The target was a bacterial DUF5666 domain-containing protein.

Target sequence: MQRLTLFAAGLVLSTGALAHHGWSEYQSDKPLDLSGTIEQAGYEQPHGFVRLKTADNKTWLVVLAPPSRMESRGLAREMLKPGQRATVHGYPHRSKSDELRAENITIEGKKTELR

Starting antibody Fv, numbered sequentially along each chain: VH: EVQLVESGGGLVQPGGSLRLSCAASGFTYTNGNFHWVRQAPGKGLEWVASIQPVLEEAYYADSVKGRFTISADTSKNTAYLQMNSLRAEDTAVYYCARPHDPGSISWAYWGQGTLVTVSS VL: DIQMTQSPSSLSASVGDRVTITCRASQSISNYLAWYQQKPGKAPKLLIYSASKLQSGVPSRFSGSRSGTDFTLTISSLQPEDFATYYCQQDYGLPFTFGQGTKVEIK

Here is the predicted structure of the unmutated complex.
Amino acid sequence: MQRLTLFAAGLVLSTGALAHHGWSEYQSDKPLDLSGTIEQAGYEQPHGFVRLKTADNKTWLVVLAPPSRMESRGLAREMLKPGQRATVHGYPHRSKSDELRAENITIEGKKTELR
Amino acid sequence: EVQLVESGGGLVQPGGSLRLSCAASGFTYTNGNFHWVRQAPGKGLEWVASIQPVLEEAYYADSVKGRFTISADTSKNTAYLQMNSLRAEDTAVYYCARPHDPGSISWAYWGQGTLVTVSS
Amino acid sequence: DIQMTQSPSSLSASVGDRVTITCRASQSISNYLAWYQQKPGKAPKLLIYSASKLQSGVPSRFSGSRSGTDFTLTISSLQPEDFATYYCQQDYGLPFTFGQGTKVEIK
Repeated sequence: MQRLTLFAAGLVLSTGALAHHGWSEYQSDKPLDLSGTIEQAGYEQPHGFVRLKTADNKTWLVVLAPPSRMESRGLAREMLKPGQRATVHGYPHRSKSDELRAENITIEGKKTELR
Repeated sequence: EVQLVESGGGLVQPGGSLRLSCAASGFTYTNGNFHWVRQAPGKGLEWVASIQPVLEEAYYADSVKGRFTISADTSKNTAYLQMNSLRAEDTAVYYCARPHDPGSISWAYWGQGTLVTVSS
Repeated sequence: DIQMTQSPSSLSASVGDRVTITCRASQSISNYLAWYQQKPGKAPKLLIYSASKLQSGVPSRFSGSRSGTDFTLTISSLQPEDFATYYCQQDYGLPFTFGQGTKVEIK
């Protein structure tokens, strides 16, 4: 059995069994629409992400798709940058109150399907 | 100055364990991704494992799944590779690599590598 | 898995020569291909990313191109410091995979 190590000041996770973003980890019966400004973005394997600051001053971690899927569906890396406005439709995590997995994202009127 | 430094390599018997470290300094972000790549003597490059601390995700090559565990401590900007049940074919120089920030996909930065030798 | 087939496995060339190295992906990978240079006892050094974009600090004699699933690294006028092994790598999908390498030697 592999030992997982977690530190209070930073997140240290070993992986495989615990570090997944499968759709079953999210509440598919409780969709949310979020609009806000991107504070940070990631565009590399295994999943892209944005940290989206909404009008109520809450920052959501929004899980996106792998770069290959985003690219093939027209969501280029340059579209995901700090300061960019975005709208996401997705499902909140079952246990993490500030995490959502996006089914789609809209930037400058262009909707990209991520599932 | 941006720098990656691997450590923890050495000589170990088959079935043994080693823990490698990759310390990053000079980067703007402390939550950037890390990649481990190995190179057996006289051979090409082989991806081993990757971790994305922001999403708490890690992925492994099939050749190491179940034996190796990648982790990161973002407070120290350091990644680790715990290697268990080592085999002779794991003998290699182990490099860590990473992009400059989470938005980059190019692996612009590489450490100098640390040698792992698995031998009786 | 996405296989990267690199050719040739080695070549001999003289300073000043134009050198071309090819890498073929087993499926479409868009522009998600990098080229690395590696000298003996040293870490790989990124030369080209996104198939054709030159990494900062890399001499302009290096260039990359794509035609479908075929990718090419070109050195327009080989210099003494360019004798090394070159690898392509796809970063389109997991597992990440490298070509087997091309050793460029002095003729």

All structures and binding outcomes here were predicted from modeled complexes, not measured.

The first candidate carried heavy-chain Y59H, in CDR-H2, where the tyrosine rested against target P46. The mutation was a predicted downgrade to binding. Histidine still met P46, but heavy-chain Q52 lost its own packing there, so the smaller ring may have disturbed its neighbors. The starting design remained the current lead.

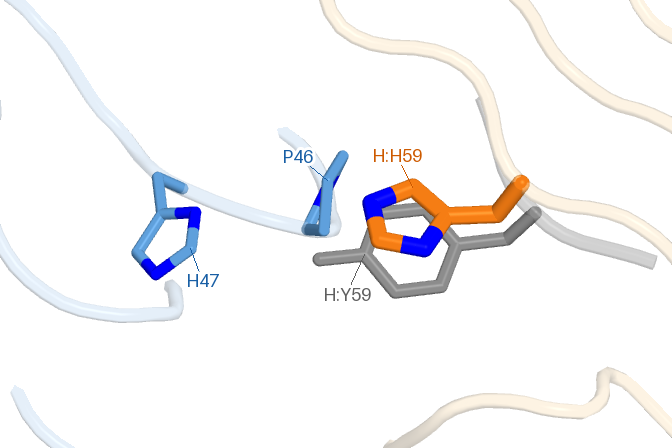
Heavy-chain Y59H near target P46 and H47, with the old side chain gray, the new one orange and target residues blue. The close-ups each come from a single predicted structure, whose polar contacts are dashed; the text follows the consensus of the predictions, so the two can differ.

Heavy-chain N33T and A58T came next. N33, in CDR-H1, packed against and hydrogen-bonded to target E44, while A58 only grazed target T15 and G16. For this pair, the model expected binding to fall. T33 kept the hydrogen bond without the packing, and the T58 backbone bonded to target H20. The binder moved, costing heavy-chain Q52 its bond to the target H47 backbone, though neither mutation could be blamed individually.

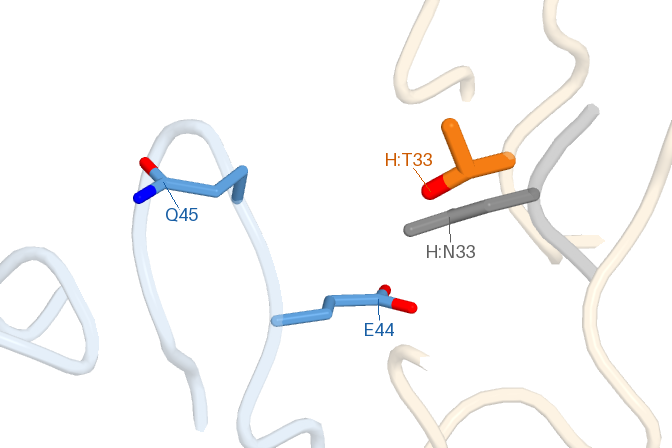
Heavy-chain N33T beside target E44 and Q45.

Another candidate combined heavy-chain E57T and I105N. E57 lay against target H21, P46 and H47, hydrogen-bonding to H47; I105, in CDR-H3, touched target Y43 and E44. Together, the mutations appeared to disfavor binding in the model. N105 bonded to the target Q45 backbone, but T57 retained only H21, perhaps being too short to replace glutamate.

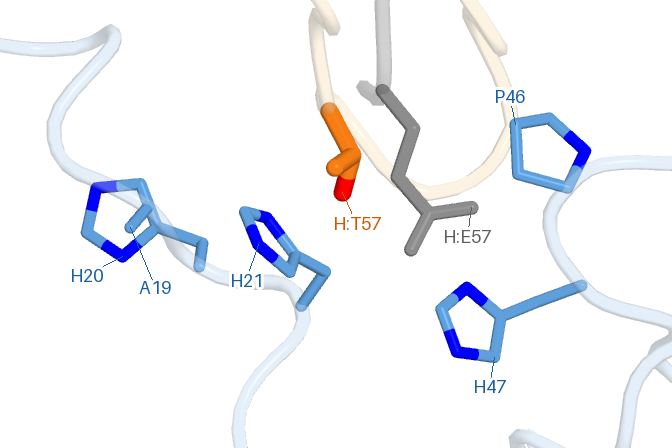
Heavy-chain E57T among target H20, H21, P46 and H47.

Heavy-chain P102I and G103M changed CDR-H3 residues that had hydrogen-bonded through their backbones to target Y43 and R77, respectively. With both in place, the binder was predicted to bind more tightly. Those bonds survived, while I102 covered target Q40, G42 and E44, and M103 covered A41, G42, Y43 and R77. Larger nonpolar side chains probably filled unused surface. This candidate became the current lead.

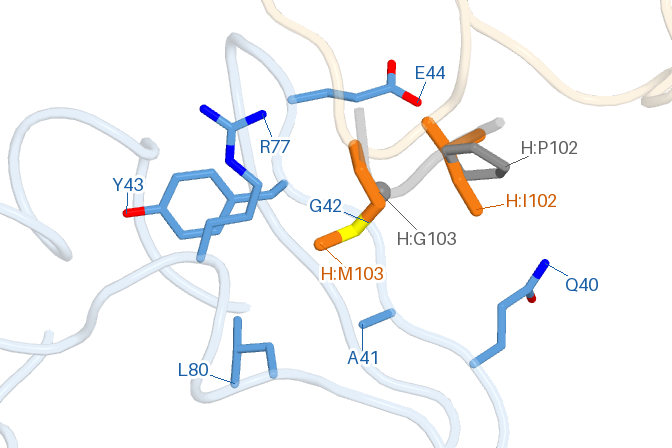
Heavy-chain P102I and G103M along target Q40 to E44 and R77.

Light-chain N31T altered a CDR-L1 residue with no lasting target contact. It likely left complex formation unaffected. The binder shifted, but threonine found no partner either, and the mutation was not kept.

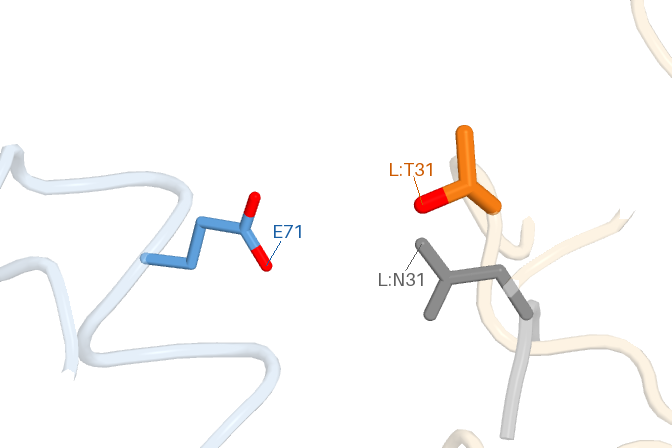
Light-chain N31T near target E71.

Light-chain F96I replaced a CDR-L3 ring that leaned on target Q45. This binder was predicted to bind more weakly than the current lead. Isoleucine made no consistent contact, and the binder repositioned. A broad aromatic face presumably reached the glutamine better than a branched chain.

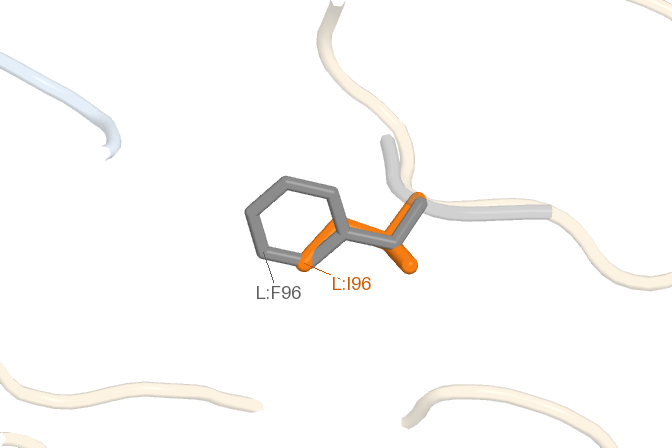
Light-chain F96I, with the old binder superimposed on the new pose.

Heavy-chain D101M was paired with I102Y. D101 only brushed target E44, whereas I102 covered Q40, G42 and E44. The pair amounted to a predicted downgrade. M101 made no stable contact. Y102 kept the backbone bond to target Y43, bonded to Q40 and reached F49, but left G42 and E44. The rigid ring may have fitted less well, although losing aspartate could also have mattered.

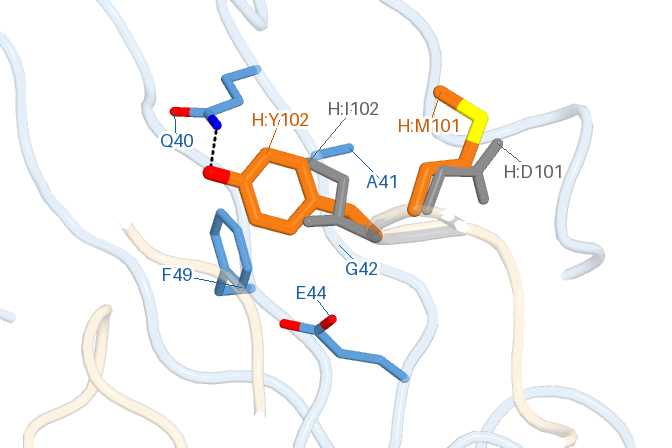
Heavy-chain I102Y and D101M near target Q40, G42, E44 and F49.

Heavy-chain D101E was tested with light-chain Y32T. D101 sat at the fringe of target E44, while Y32 lay across the helical target residues P67, S68 and E71, hydrogen-bonding to E71 and the P67 backbone. The model expected binding to fall sharply. E101 remained marginal, and T32 touched only S68 as the binder moved. Losing tyrosine's ring and far-reaching hydroxyl seemed the likelier cause.

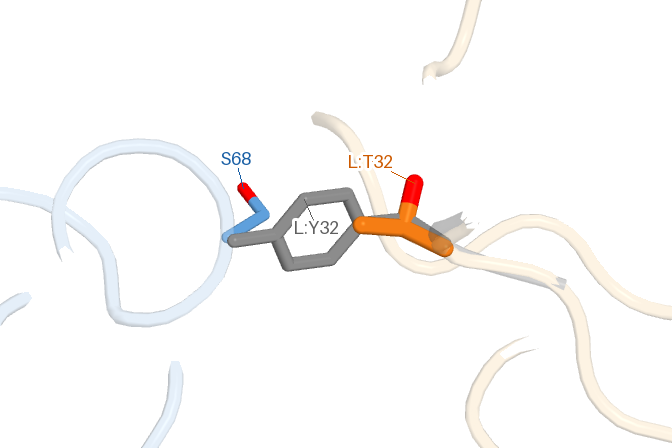
Light-chain Y32T beside target S68.

Heavy-chain Y59N accompanied light-chain Y92P. In the current lead, Y59 contacted target A19, P46 and H47, hydrogen-bonding to H47; Y92 rested on target S68, its backbone bonding to Q45 and S68. Taken together, the mutations appeared to disfavor predicted binding. In a shifted complex, N59 scarcely reached P46, and P92 kept backbone bonds but lost the S68 packing. Removing either ring could have been responsible.

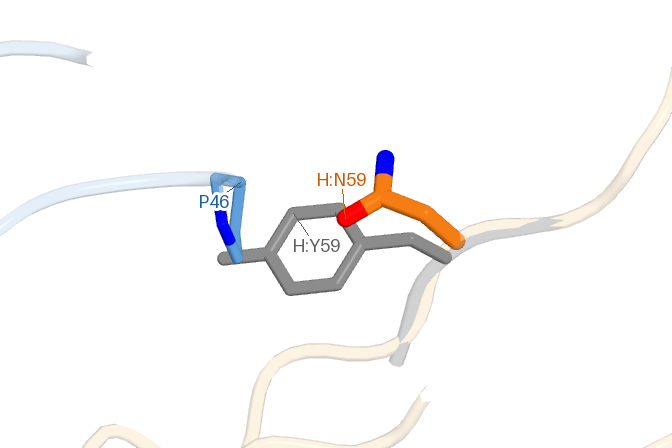
Heavy-chain Y59N near target P46.

Heavy-chain L55E was combined with light-chain D91N. L55 nestled among target H47, F49, L61 and V63, and the D91 backbone bonded to target Q45. With these mutations, the binder was predicted to bind far more loosely. The model could not place it reliably, so no new contacts could be read. Putting a charge into that largely hydrophobic patch was a plausible cause, though it was not tested alone.

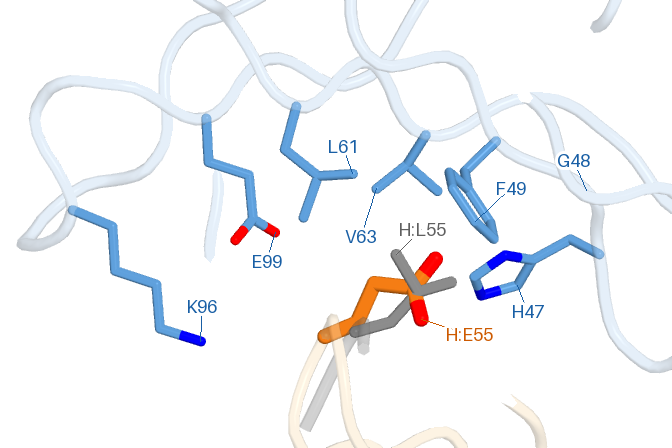
Heavy-chain L55E among target H47, F49, L61 and V63.

Light-chain L94G removed a CDR-L3 side chain that touched target P46. It likely disfavored complex formation. Glycine offered no contact, the binder moved, and heavy-chain Q52 lost hold of target H47. Leucine's nonpolar contact with the proline may have steadied both chains.

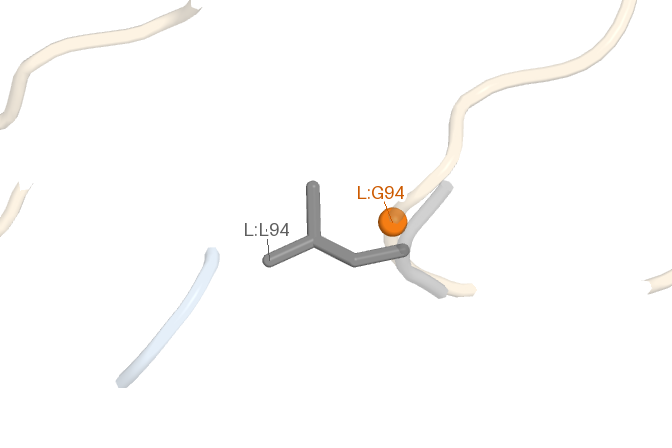
Light-chain L94G, with the old binder superimposed on the new pose.

Heavy-chain V54F and I105A were evaluated together. V54 contacted target F49 and L61, and I105 by then sat against target P67. Predicted binding was much weaker than for the current lead. F54 additionally reached target Q40 and R51, but A105 left P67 and the binder shifted. Crowding by phenylalanine or a gap left by alanine could have explained the loss.

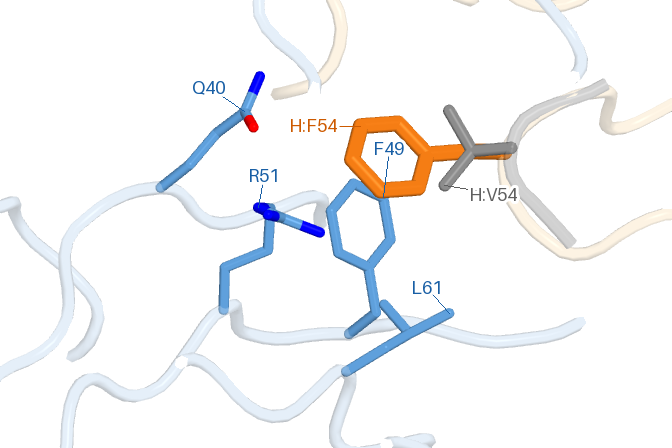
Heavy-chain V54F beside target Q40, F49, R51 and L61.

Heavy-chain Y59P replaced the tyrosine spanning target A19, P46 and H47. This was a predicted upgrade to binding. Proline touched only P46, but as the binder resettled, heavy-chain L55 engaged target H21 and heavy-chain E57 met P46. Since histidine and asparagine had appeared in weaker designs, proline's backbone constraint seemed a better explanation than smaller size. The candidate became the current lead.

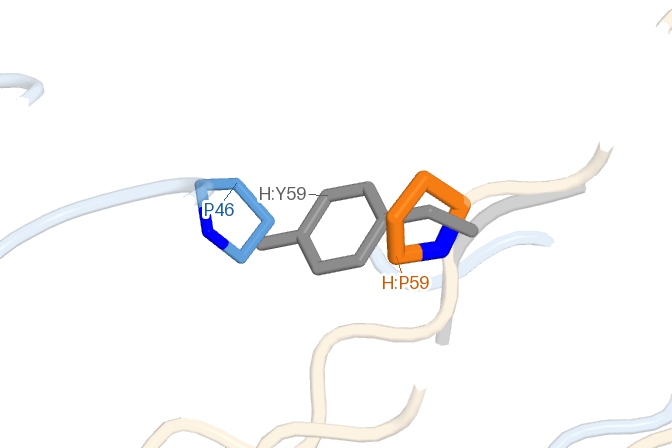
Heavy-chain Y59P beside target P46.

Heavy-chain A58L enlarged a residue that skimmed target L18 and A19. The model expected binding to fall. Leucine merely grazed target S14 and A17 instead; the contacts did not explain the decline.

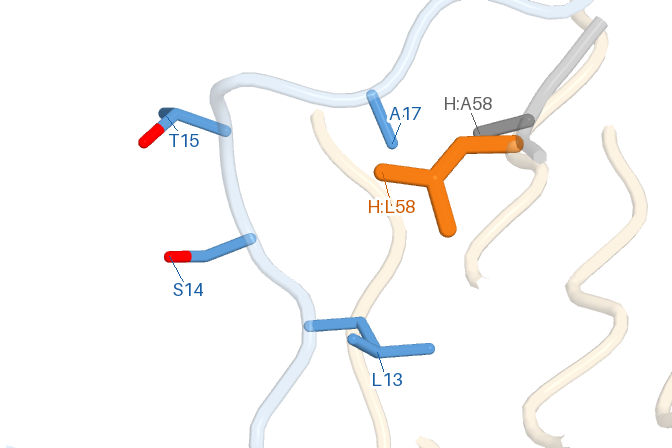
Heavy-chain A58L near target L13, S14, T15 and A17.

Heavy-chain N33T returned, now with heavy-chain I102M. N33 hydrogen-bonded to target E44 and the Q45 backbone, while I102 had retained only its backbone bond to target Y43. Jointly, the mutations appeared to favor predicted binding. T33 made little contact, but M102 kept the Y43 bond and added packing against target E44 and F49. In the shifted complex, heavy-chain Q52 took up hydrogen bonding to E44. Methionine's flexible reach may have helped, though neither mutation was isolated. Both entered the current lead.

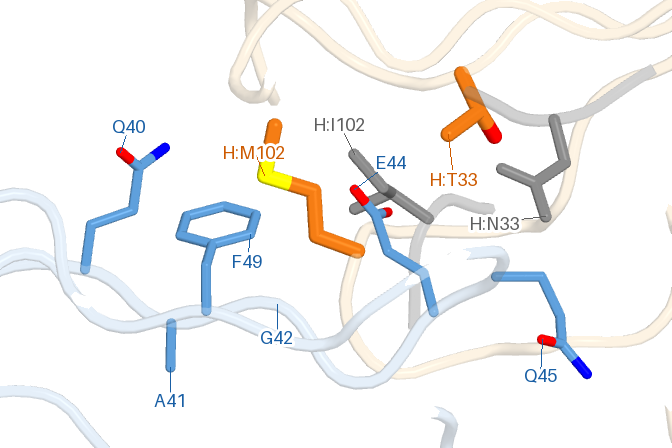
Heavy-chain I102M and N33T near target E44, Q45 and F49.

Heavy-chain T33R replaced the threonine at the edge of target E44 and Q45. With arginine in place, the binder was predicted to bind much more loosely. R33 formed a salt bridge with E44, yet the binder moved: heavy-chain Q52 lost target P46 and H47, and heavy-chain L55 lost target V63. Arginine was probably too bulky here despite its complementary charge.

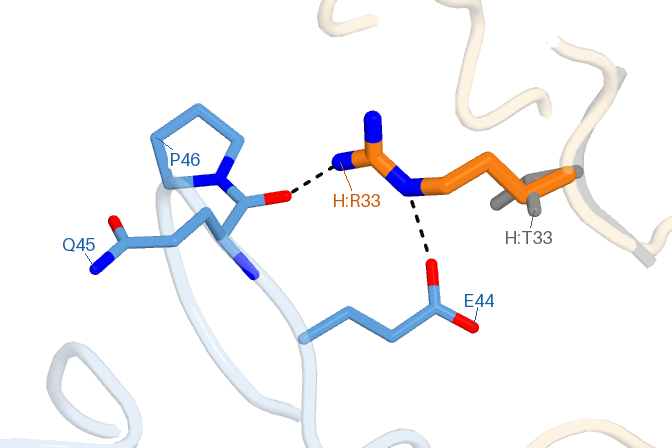
Heavy-chain T33R beside target E44, Q45 and P46.

The best design carried heavy-chain N33T, Y59P, P102M and G103M, and was predicted to bind far better than the start, with a confidently modeled interface.

Its sequence: VH: EVQLVESGGGLVQPGGSLRLSCAASGFTYTNGTFHWVRQAPGKGLEWVASIQPVLEEAPYADSVKGRFTISADTSKNTAYLQMNSLRAEDTAVYYCARPHDMMSISWAYWGQGTLVTVSS VL: DIQMTQSPSSLSASVGDRVTITCRASQSISNYLAWYQQKPGKAPKLLIYSASKLQSGVPSRFSGSRSGTDFTLTISSLQPEDFATYYCQQDYGLPFTFGQGTKVEIK

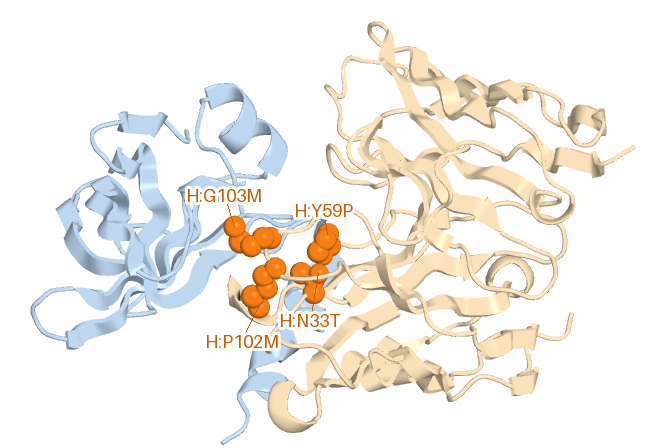
The final complex, with the target pale blue, the binder pale orange and side chains differing from the start as orange spheres.

The predictions favored a binder that surrounded the target's Y43 to H47 loop and gripped the surfaces on either side. Heavy-chain Q52 and E57 supplied polar side chains for target E44 and H47, while heavy-chain P59 and light-chain L94 offered nonpolar contact to P46, and light-chain F96 an aromatic face to Q45. On one flank, aliphatic heavy-chain V54 and L55 covered target F49 and L61, with heavy-chain E56 forming a salt bridge to K96. On the other, light-chain Y32 and Y92 and heavy-chain I105 met the target helix at P67 and S68. Long, flexible nonpolar side chains suited heavy-chain 102 and 103, whose backbones bonded to target Y43 and R77.

The predictions argued against arginine at heavy-chain 33, leucine at heavy-chain 58, histidine at heavy-chain 59 and smaller residues at light-chain 94 or 96. Paired mutations also cautioned, less conclusively, against charge at heavy-chain 55, bulk at heavy-chain 54 and removing the light-chain Y32 ring. An added hydrogen bond or salt bridge was no guarantee of better predicted binding when the surrounding fit suffered.